# Mutations in a nanobody designed against the SurA PpiC domain

Target, the PpiC domain of the chaperone SurA from Methylococcus capsulatus: DREYRLGHILIATPREASPDEVKKARERADRVVKELKAGLDFKDASIRYSDDPQALEGGDLGWRKLSEIPSHIAEVVGGMKDGEVSDPIRSPGGYHIVKMLA

Starting binder, a nanobody (VHH) of 122 residues: EVQLQASGGGLVQAGGSLRLSCAASGSSFSNYLVAWYRQSPGKERELVAKSYDSLSYYADSVKGRFTISNDAAKNTVDLQMNSLKPEDTAVYYCNAFKSDKGRWSWDTTNVWGQGTQVTVSS

Predicted structure:
């Protein structure tokens, strides 16, 4: 029943991404994580880098229960502290970067 | 499935203008994030502008000179490029992205158009 407030950035891969395309997407995602840990505001990072359609509104997903997100991402979120930014998380659509907002 | 066709490239002198058009077929741009990217020889592809709904973002290098707009009647997303510089020379690509299962994007549509060459002479 616990809810988490999450920020989200997607670094997308093509539908049938080659290994090179996946590698390049990971490198882009790693650079975004590095910038975030160096102090880049998450809303600004979402607007600038995220491929998610709603990212232009700042990437704030609002309050979510772990049951409302994919289990692989939920496992990462469940272990995060407030303010923590995840490493890139792979899905078929690309790499996800999540921040624990509350 | 949406298919994209980019057009409008060409040769133009510095200071000139071009209007690129990204036409969709098979579907409308409703609920898609539509972006223009460009790639110069020897460089990685870079974002130029992106648009979703009424919101837009521009790379610093083009801000104030380029305008992205949606024309629902023509089912296009256009890039108006003013005050062109030699460094704007590149192949320009349009991209449309839609997440089919909310913001987590594990069932996604990610489509690229063929590029259109823009050459800005000094």
């Amino acid at each position: 029943d616990r809810e988490y407030r999450l920020g989200h950035i997607l670094i997308a891969t093509p539908r049938e991404a080659s290994p090179d395309e996946v590698k390049k997407a990971r490198e882009r995602a790693d650079r975004v994580v590095k910038e975030l840990k160096a102090g880049l505001d998450f809303k600004d990072a979402s607007i600038r880098y995220s491929d998610d359609p709603q990212a232009l509104e700042g990437g704030d997903l609002g309050w979510r229960k772990l049951s409302e997100i994919p289990s692989h991402i939920a496992e990462v979120v469940g272990g995060m502290k407030d303010g923590e930014v995840s490493d890139p998380i792979r899905s078929p659509g690309g790499y996800h970067i999540v921040k624990m907002l509350a | 499935e949406v298919q994209l066709q980019a057009s409008g490239g060409g040769l133009v002198q510095a200071g000139g203008s071009l209007r690129l058009s990204c036409a969709a077929s098979g579907s409308s741009f409703s609920n898609y994030l539509v972006a223009w990217y460009r790639q110069s020889p020897g460089k990685e592809r870079e974002l130029v502008a992106k648009s979703y709904d009424s919101l837009s973002y521009y790379a610093d290098s083009v801000k104030g000179r380029f305008t992205i707009s949606n024309d629902a009647a023509k089912n296009t997303v256009d890039l108006q490029m003013n005050s062109l510089k030699p460094e704007d020379t590149a192949v320009y690509y349009c991209n449309a992205f839609k997440s089919d299962k909310g913001r987590w994007s594990w069932d996604t549509t990610n489509v690229w158009g063929q590029g259109t060459q823009v050459t800005v002479s000094s």

The site centres on the target stretch from Ile47 to Leu56, where a loop carrying Asp51, Asp52 and Pro53 runs between helical segments. Beside it lies a largely nonpolar target surface that includes Leu10, Leu61, Pro70 and Ile73.

Residues are numbered sequentially along each chain, not by an antibody scheme, and belong to the binder unless marked as the target's. All structures and binding outcomes here come from prediction rather than experiment.

## Tyr57Lys

Tyr57Lys, in CDR2, makes the nanobody far less likely to bind, by the model, and is discarded. Tyr57 rests against target Ile47 and Arg48, whereas the lysine mutant cannot be placed reliably on the target. Losing the ring and bringing a positive charge near an arginine are both plausible causes.

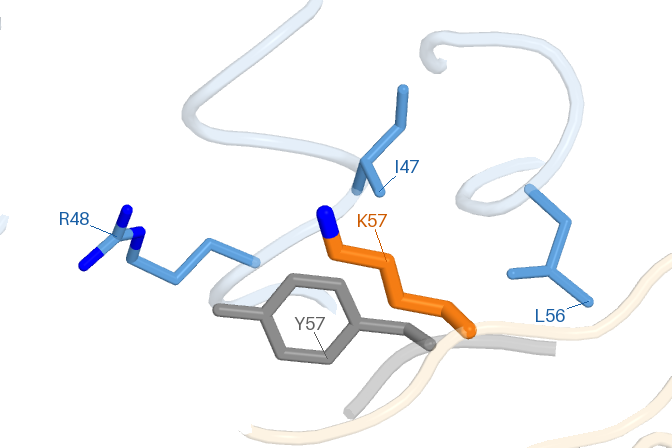
Tyr57Lys with target Ile47, Arg48 and Leu56, showing the old side chain in gray, the new one in orange and target residues in blue. Here and below, any dashes link polar atoms that lie close in one sampled model; the discussion ignores those that don't recur across predictions.

## Asn31Asp

Asn31Asp, in CDR1, leaves the predicted chance of binding about the same, so the starting design remains the running best. Neither side chain makes a lasting contact with the target. Elsewhere, Arg103 gains contact with target Gln54, and Tyr37 loses its hydrogen bond to target Asp51.

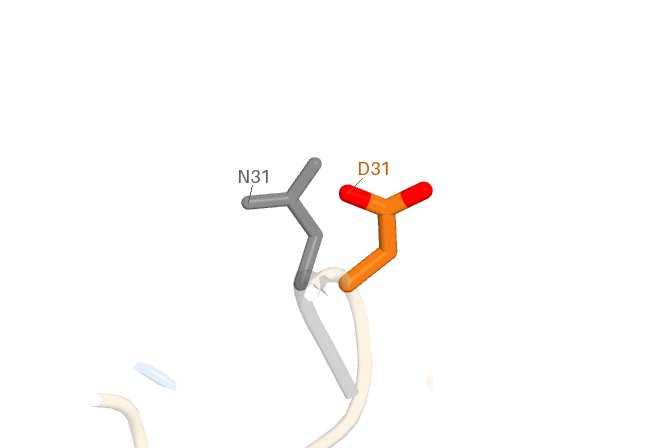
Asn31Asp, with no target residue near enough to be drawn.

## Ser56Leu

By the model, the CDR2 mutant Ser56Leu is less likely to bind, and it is set aside. The binder's Ser56 only grazes the target's Leu56. A larger nonpolar side chain might seem a good partner there, but the mutant has no dependable predicted arrangement, so contacts cannot explain the loss.

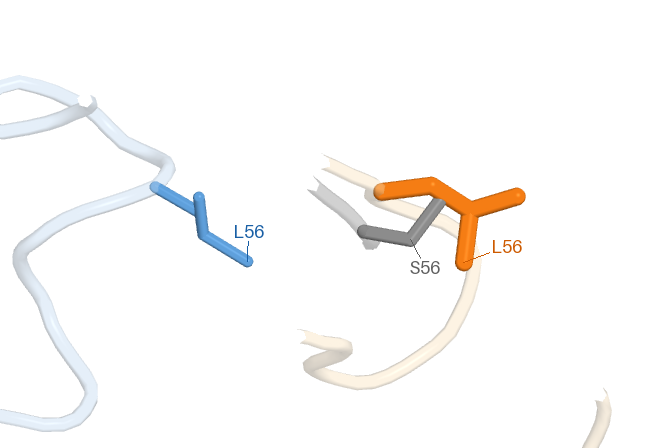
The binder's Ser56Leu beside the target's Leu56.

## Phe97Ile

With Phe97Ile in CDR3, the nanobody is more likely to bind, by the model, and this mutant becomes the running best. Phe97 touches target Leu10, Ala12, Asp52 and Pro53, while Ile97 lies against target Asp51 alone. The gain despite a smaller footprint suggests that a compact, branched side chain fits beside this loop better than a bulky ring.

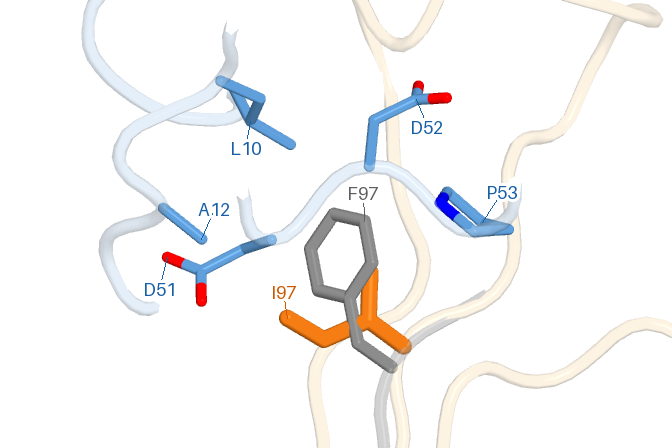
Phe97Ile with target Leu10, Ala12, Asp51, Asp52 and Pro53.

## Lys101Tyr

The CDR3 mutant Lys101Tyr is about as likely to bind as the running best, by the model, and is not kept. Lys101 has no stable partner in this design, and the tyrosine merely brushes target Pro70 and His96. Thr108 also gains contact with target Gly93, without evident benefit.

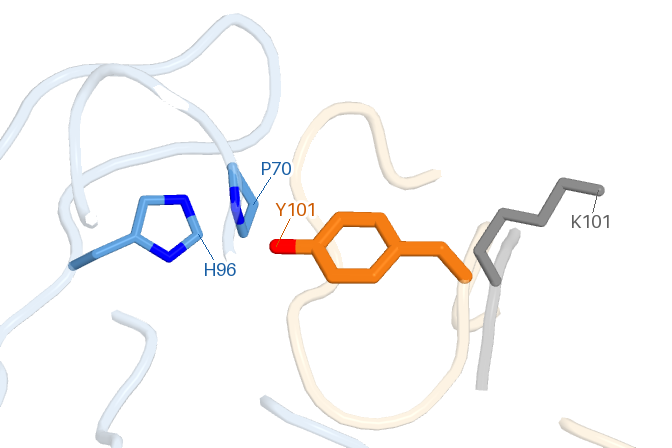
Lys101Tyr with target Pro70 and His96.

## Ile97Val + Trp104Leu + Thr108Val

Together, Ile97Val + Trp104Leu + Thr108Val make binding more likely in the model, and all three CDR3 mutations are carried forward. Val97 keeps the contact with target Asp51. Leu104 retains target His8, Leu61 and Ile73 as partners, gives up target Leu6 and Pro70, and adds target Ile69.

Position 108 exchanges a hydrogen bond from its backbone to target Arg15 for packing against target Leu10 and Gly93, a setting that suits a nonpolar valine. Leu33 gains contact with target Asp52, and Ser99 leaves target Pro53 to form a hydrogen bond with that same aspartate. No single mutation can be credited with the improvement.

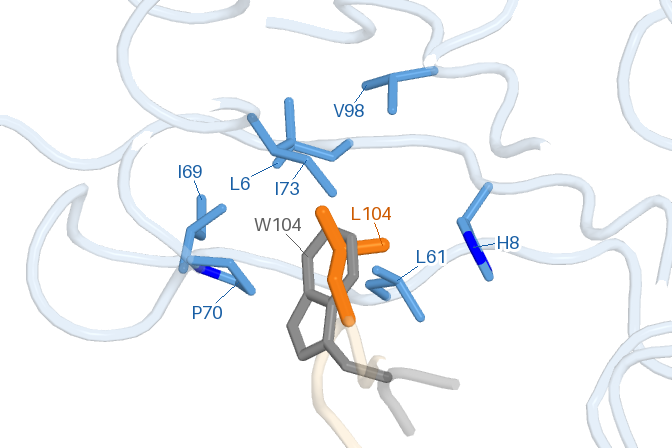
Trp104Leu with target Leu6, His8, Leu61, Ile69, Pro70, Ile73 and Val98.

## Tyr57Leu

The model rates Tyr57Leu less likely to bind, so the tyrosine stays. Leucine still reaches target Ile47 but no longer target Arg48. Elsewhere, Trp106 loses target His96 and Asn110 gains packing against target Thr13. A flat aromatic ring probably covers the target's isoleucine and arginine better than the shorter leucine can.

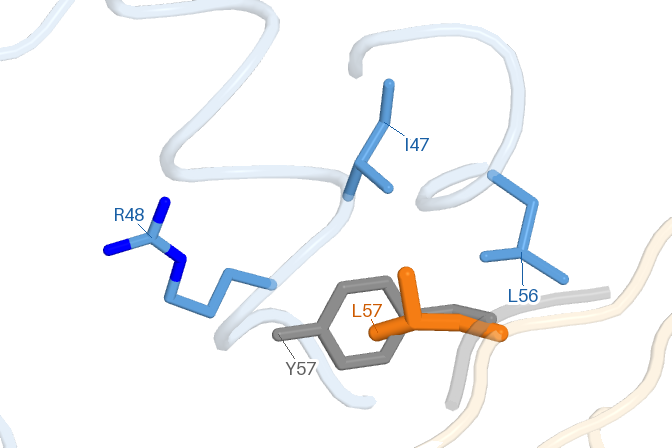
Tyr57Leu with target Ile47, Arg48 and Leu56.

## Val97Phe

Val97Phe, which restores the starting residue, is far less likely to bind, by the model, and is rejected. The ring keeps target Asp51 and adds target Leu10, Ala12 and Pro53. Some contacts form elsewhere, but Val108 loses target Leu10, Leu33 loses target Asp52, and the salt bridge from Glu1 to target Arg15 breaks. The ring appears to displace its neighbours, in keeping with the earlier benefit of removing it.

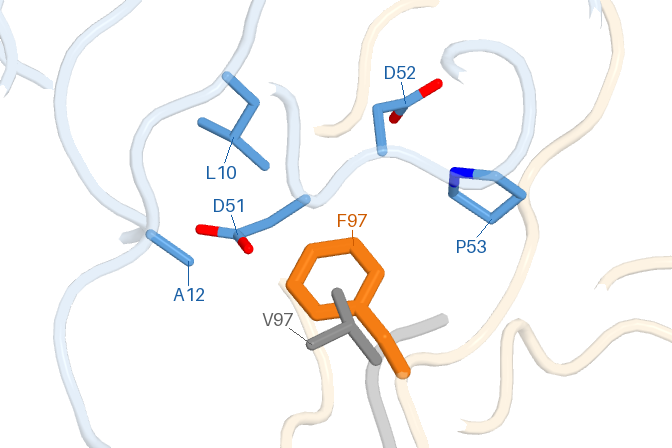
Val97Phe with target Leu10, Ala12, Asp51, Asp52 and Pro53.

## Lys50Ser

Binding is far less likely, by the model, with Lys50Ser in CDR2, and the running best is unchanged. Lys50 forms hydrogen bonds to the backbone of target Ile47, Arg48 and Ser50 and lies along target Leu56. Serine loses those bonds and only skims the leucine, although Leu33 and Ser99 pick up contacts. Backbone carbonyls at the end of a helix are good partners for a lysine amine, and serine is presumably too short to reach them.

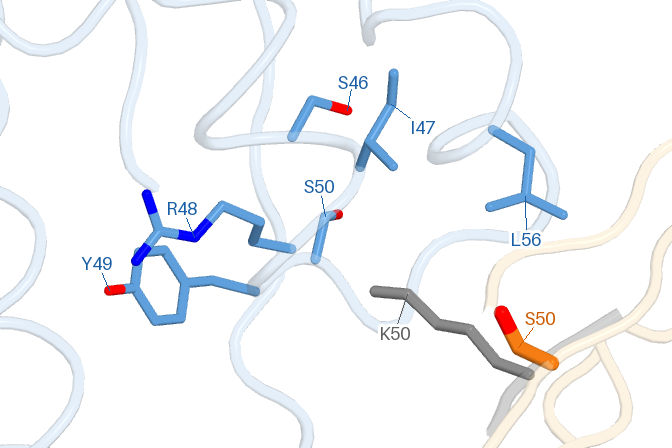
The binder's Lys50Ser with target Ser46 through Ser50 and target Leu56.

## Ser99Val

Ser99Val, in CDR3, is far more likely to bind, by the model, and becomes the running best. The serine's hydrogen bond to target Asp52 gives way to valine packing against target Asp52 and Pro53. Lys101 now forms a salt bridge with that aspartate, and Leu33 gains target Asp51 and Leu56, while Leu104 loses target Leu61. A reasonable reading is that valine supplies a nonpolar face for the proline and frees the carboxylate for a charged partner.

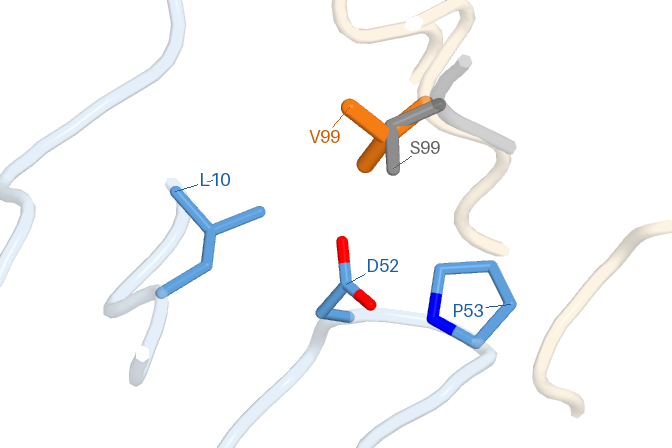
Ser99Val with target Leu10, Asp52 and Pro53.

## Ser51Arg + Val99Pro + Lys101His

The combination Ser51Arg + Val99Pro + Lys101His is predicted to be far less likely to bind and is dropped. Arg51, like the serine, hardly meets target Leu56. Pro99 keeps target Pro53 but loses target Asp52. His101 makes none of the lysine's contacts: the salt bridge to target Asp52, the hydrogen bond to target Gln54 and the packing against target Leu61. Leu33 also loses target Asp51 and Leu56. The damage seems to centre on the target's acidic loop, but cannot be assigned to one mutation.

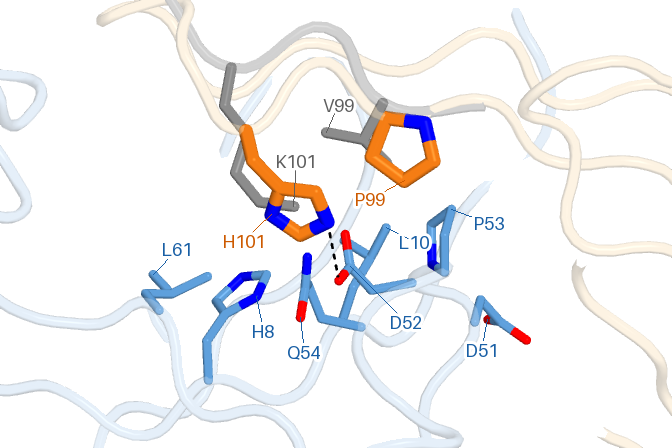
Lys101His and Val99Pro with target His8, Leu10, Asp51 through Gln54, and Leu61.

## Leu33Asp + Lys50Gly + Val97Pro

Leu33Asp + Lys50Gly + Val97Pro yields a mutant far less likely to bind, by the model, and none of these mutations is kept. In the running best, these positions together cover much of the target from Ile47 to Leu56. The mutant has no trustworthy placement. Asp33 would bring negative charge near target Asp51 and Asp52, glycine cannot make the lysine's hydrogen bonds, and proline could distort the base of CDR3. Any of these may contribute.

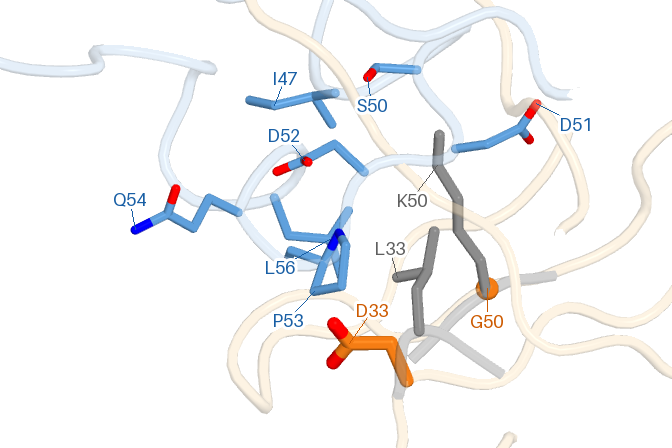
Lys50Gly and Leu33Asp, with the mutant laid onto the earlier design's pose, beside target Ile47, Ser50 through Gln54, and Leu56.

## Lys101Ser

Lys101Ser leaves the nanobody less likely to bind, by the model, so the lysine is retained. Serine holds no lasting contact where lysine engages target Asp52, Gln54 and Leu61. The contrast with the neutral Lys101Tyr probably reflects context: that mutation precedes Ser99Val, when the lysine has no salt bridge to lose.

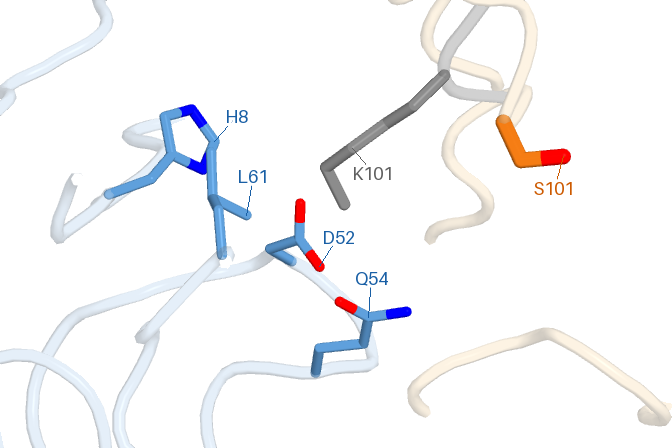
Lys101Ser with target His8, Asp52, Gln54 and Leu61.

## Asn110Pro

In the model, the CDR3 mutant Asn110Pro is far less likely to bind, and it is discarded. Proline packs against target Leu10 and Ala12 but cannot reproduce the asparagine's hydrogen bond to the backbone of target Thr13. Val97 and Trp106 gain contacts, while Leu33 loses target Asp51 and Asp52, and Lys50 loses its bond to target Arg48. The added packing seems a poor exchange for these interactions.

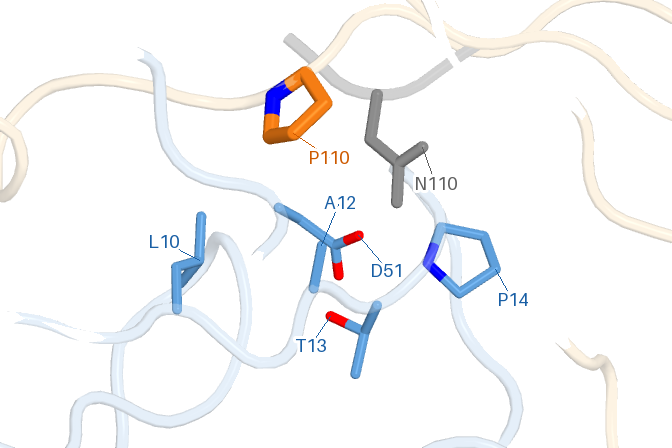
Asn110Pro with target Leu10, Ala12, Thr13, Pro14 and Asp51.

## Val108Leu

Val108Leu makes binding far less likely, by the model, and valine stays. Val108 sits against target Leu10 and Gly93, but the leucine mutant cannot be positioned with confidence. Since both residues are nonpolar, size or branching is the probable cause, with too little room for the longer side chain.

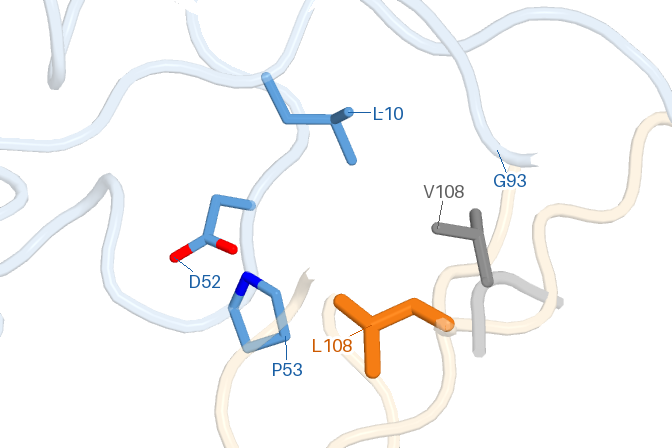
Val108Leu with target Leu10, Asp52, Pro53 and Gly93.

## Asn110Tyr

The Asn110Tyr mutant is far less likely to bind than the running best, by the model, and is rejected. Tyr110 touches target Ala12 and Asp51 and forms hydrogen bonds with the backbone of target Arg15 and Asp51, but the bond to target Thr13 is gone. As with proline, Leu33 loses target Asp51 and Asp52, and Lys50 loses target Arg48. Glu44 also comes near the like-charged target Glu27. Both replacements suggest that Asn110 helps set how the whole binder sits.

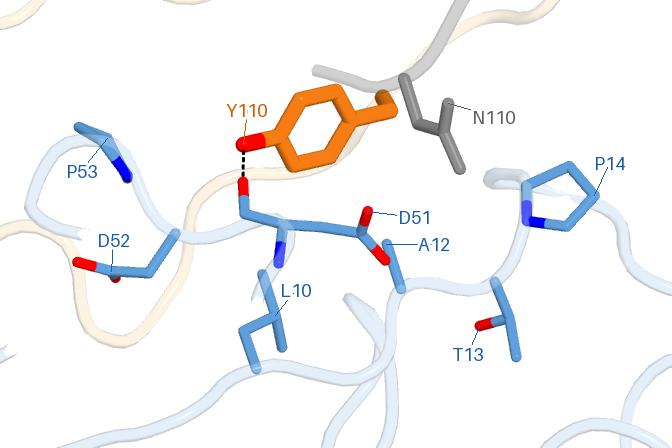
Asn110Tyr with target Leu10, Ala12 through Pro14, and Asp51 through Pro53.

## Ser51Asn

Ser51Asn, in CDR2, leaves the modelled likelihood of binding essentially unchanged and is not adopted. Both side chains make only marginal contact with target Leu56, so the position appears to contribute little directly.

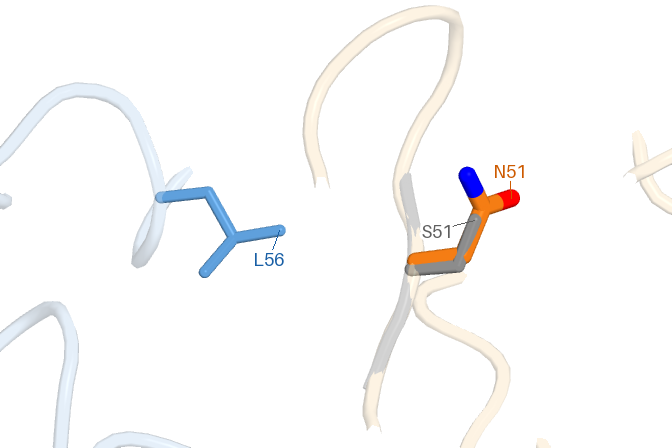
Ser51Asn with target Leu56.

## Leu55Met

With Leu55Met in CDR2, binding is about as likely as before, by the model, and the running best stands. Methionine preserves the contact with target Leu56 and extends to target Glu57. Either nonpolar side chain seems adequate, and the extra reach brings no clear gain.

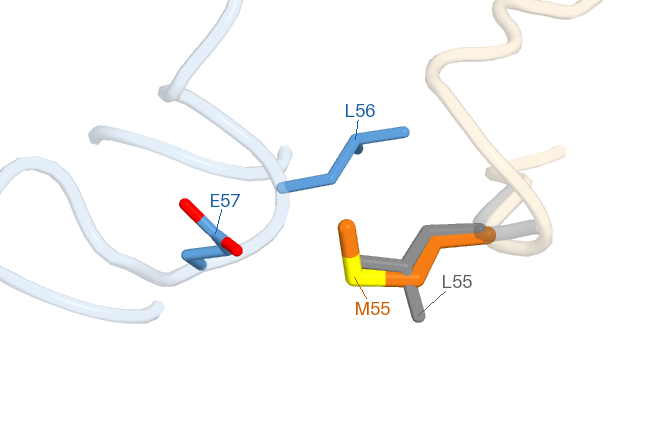
Leu55Met with target Leu56 and Glu57.

## Leu104Ile

By the model, Leu104Ile is far less likely to bind, and leucine is retained. Leu104 only brushes target Pro70 in the running best, whereas isoleucine packs against target His8, Leu61, Pro70 and Ile73. Gly102 and Trp106 also gain contacts. However, Lys101 loses its salt bridge to target Asp52, and Leu33 loses target Asp51 and Leu56. Branching closer to the backbone may reshape CDR3, engaging the nonpolar surface at the expense of the acidic loop.

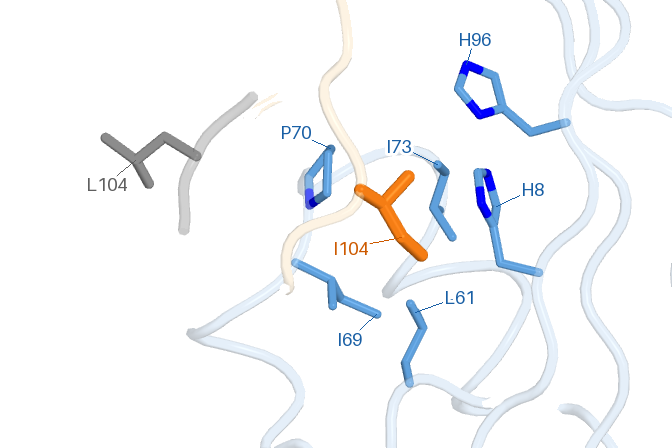
Leu104Ile, with the old binder laid onto the new pose, beside target His8, Leu61, Ile69, Pro70, Ile73 and His96.

## Phe97Val + Ser99Val + Trp104Leu + Thr108Val

The best design overall carries Phe97Val + Ser99Val + Trp104Leu + Thr108Val, all in CDR3. It is far more likely to bind than the starting nanobody, by the model, and its interface is predicted with confidence.

Final sequence: EVQLQASGGGLVQAGGSLRLSCAASGSSFSNYLVAWYRQSPGKERELVAKSYDSLSYYADSVKGRFTISNDAAKNTVDLQMNSLKPEDTAVYYCNAVKVDKGRLSWDVTNVWGQGTQVTVSS

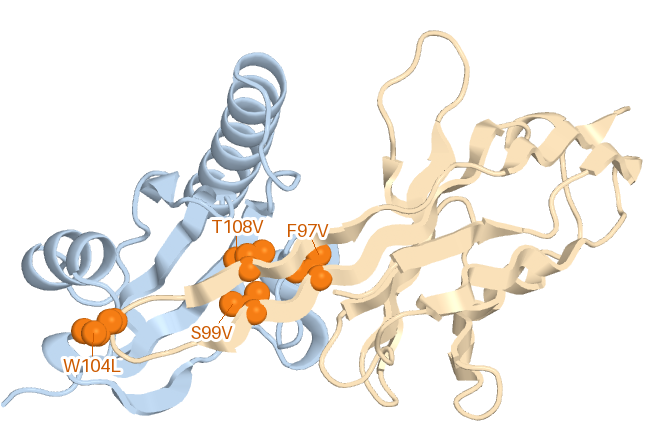
The whole final complex, with the target in pale blue, the binder in pale orange and the side chains that differ from the start as orange spheres.

## What this target wants from a binder

The predictions favor a close fit around target Asp51, Asp52 and Pro53. Leu33, Val97 and Val99 provide aliphatic packing there, and Lys101 supplies a positive charge for target Asp52 once Val99 is in place. At the adjoining target helix, they favor a long hydrogen-bond donor, Lys50, for the backbone and an aromatic ring, Tyr57, across target Ile47 and Arg48.

Elsewhere, the model prefers valine to leucine at 108, leucine to isoleucine at 104, and asparagine at 110 for its bond to the backbone of target Thr13. Trp106 covers the nonpolar surface around target Leu61, Pro70 and Ile73, Tyr37 bonds to target Asp51, and Glu1 and Glu44 pair with target Arg15 and Arg31, although no mutant tests these roles. Positions 31, 51 and 55 tolerate the conservative changes tried.

The predictions argue against a bulky ring at 97, lysine at 57, leucine at 56 and shortening Lys50 or an engaged Lys101. They also disfavor mutations that add contacts locally while drawing Leu33 or Lys101 away from the target's acidic loop.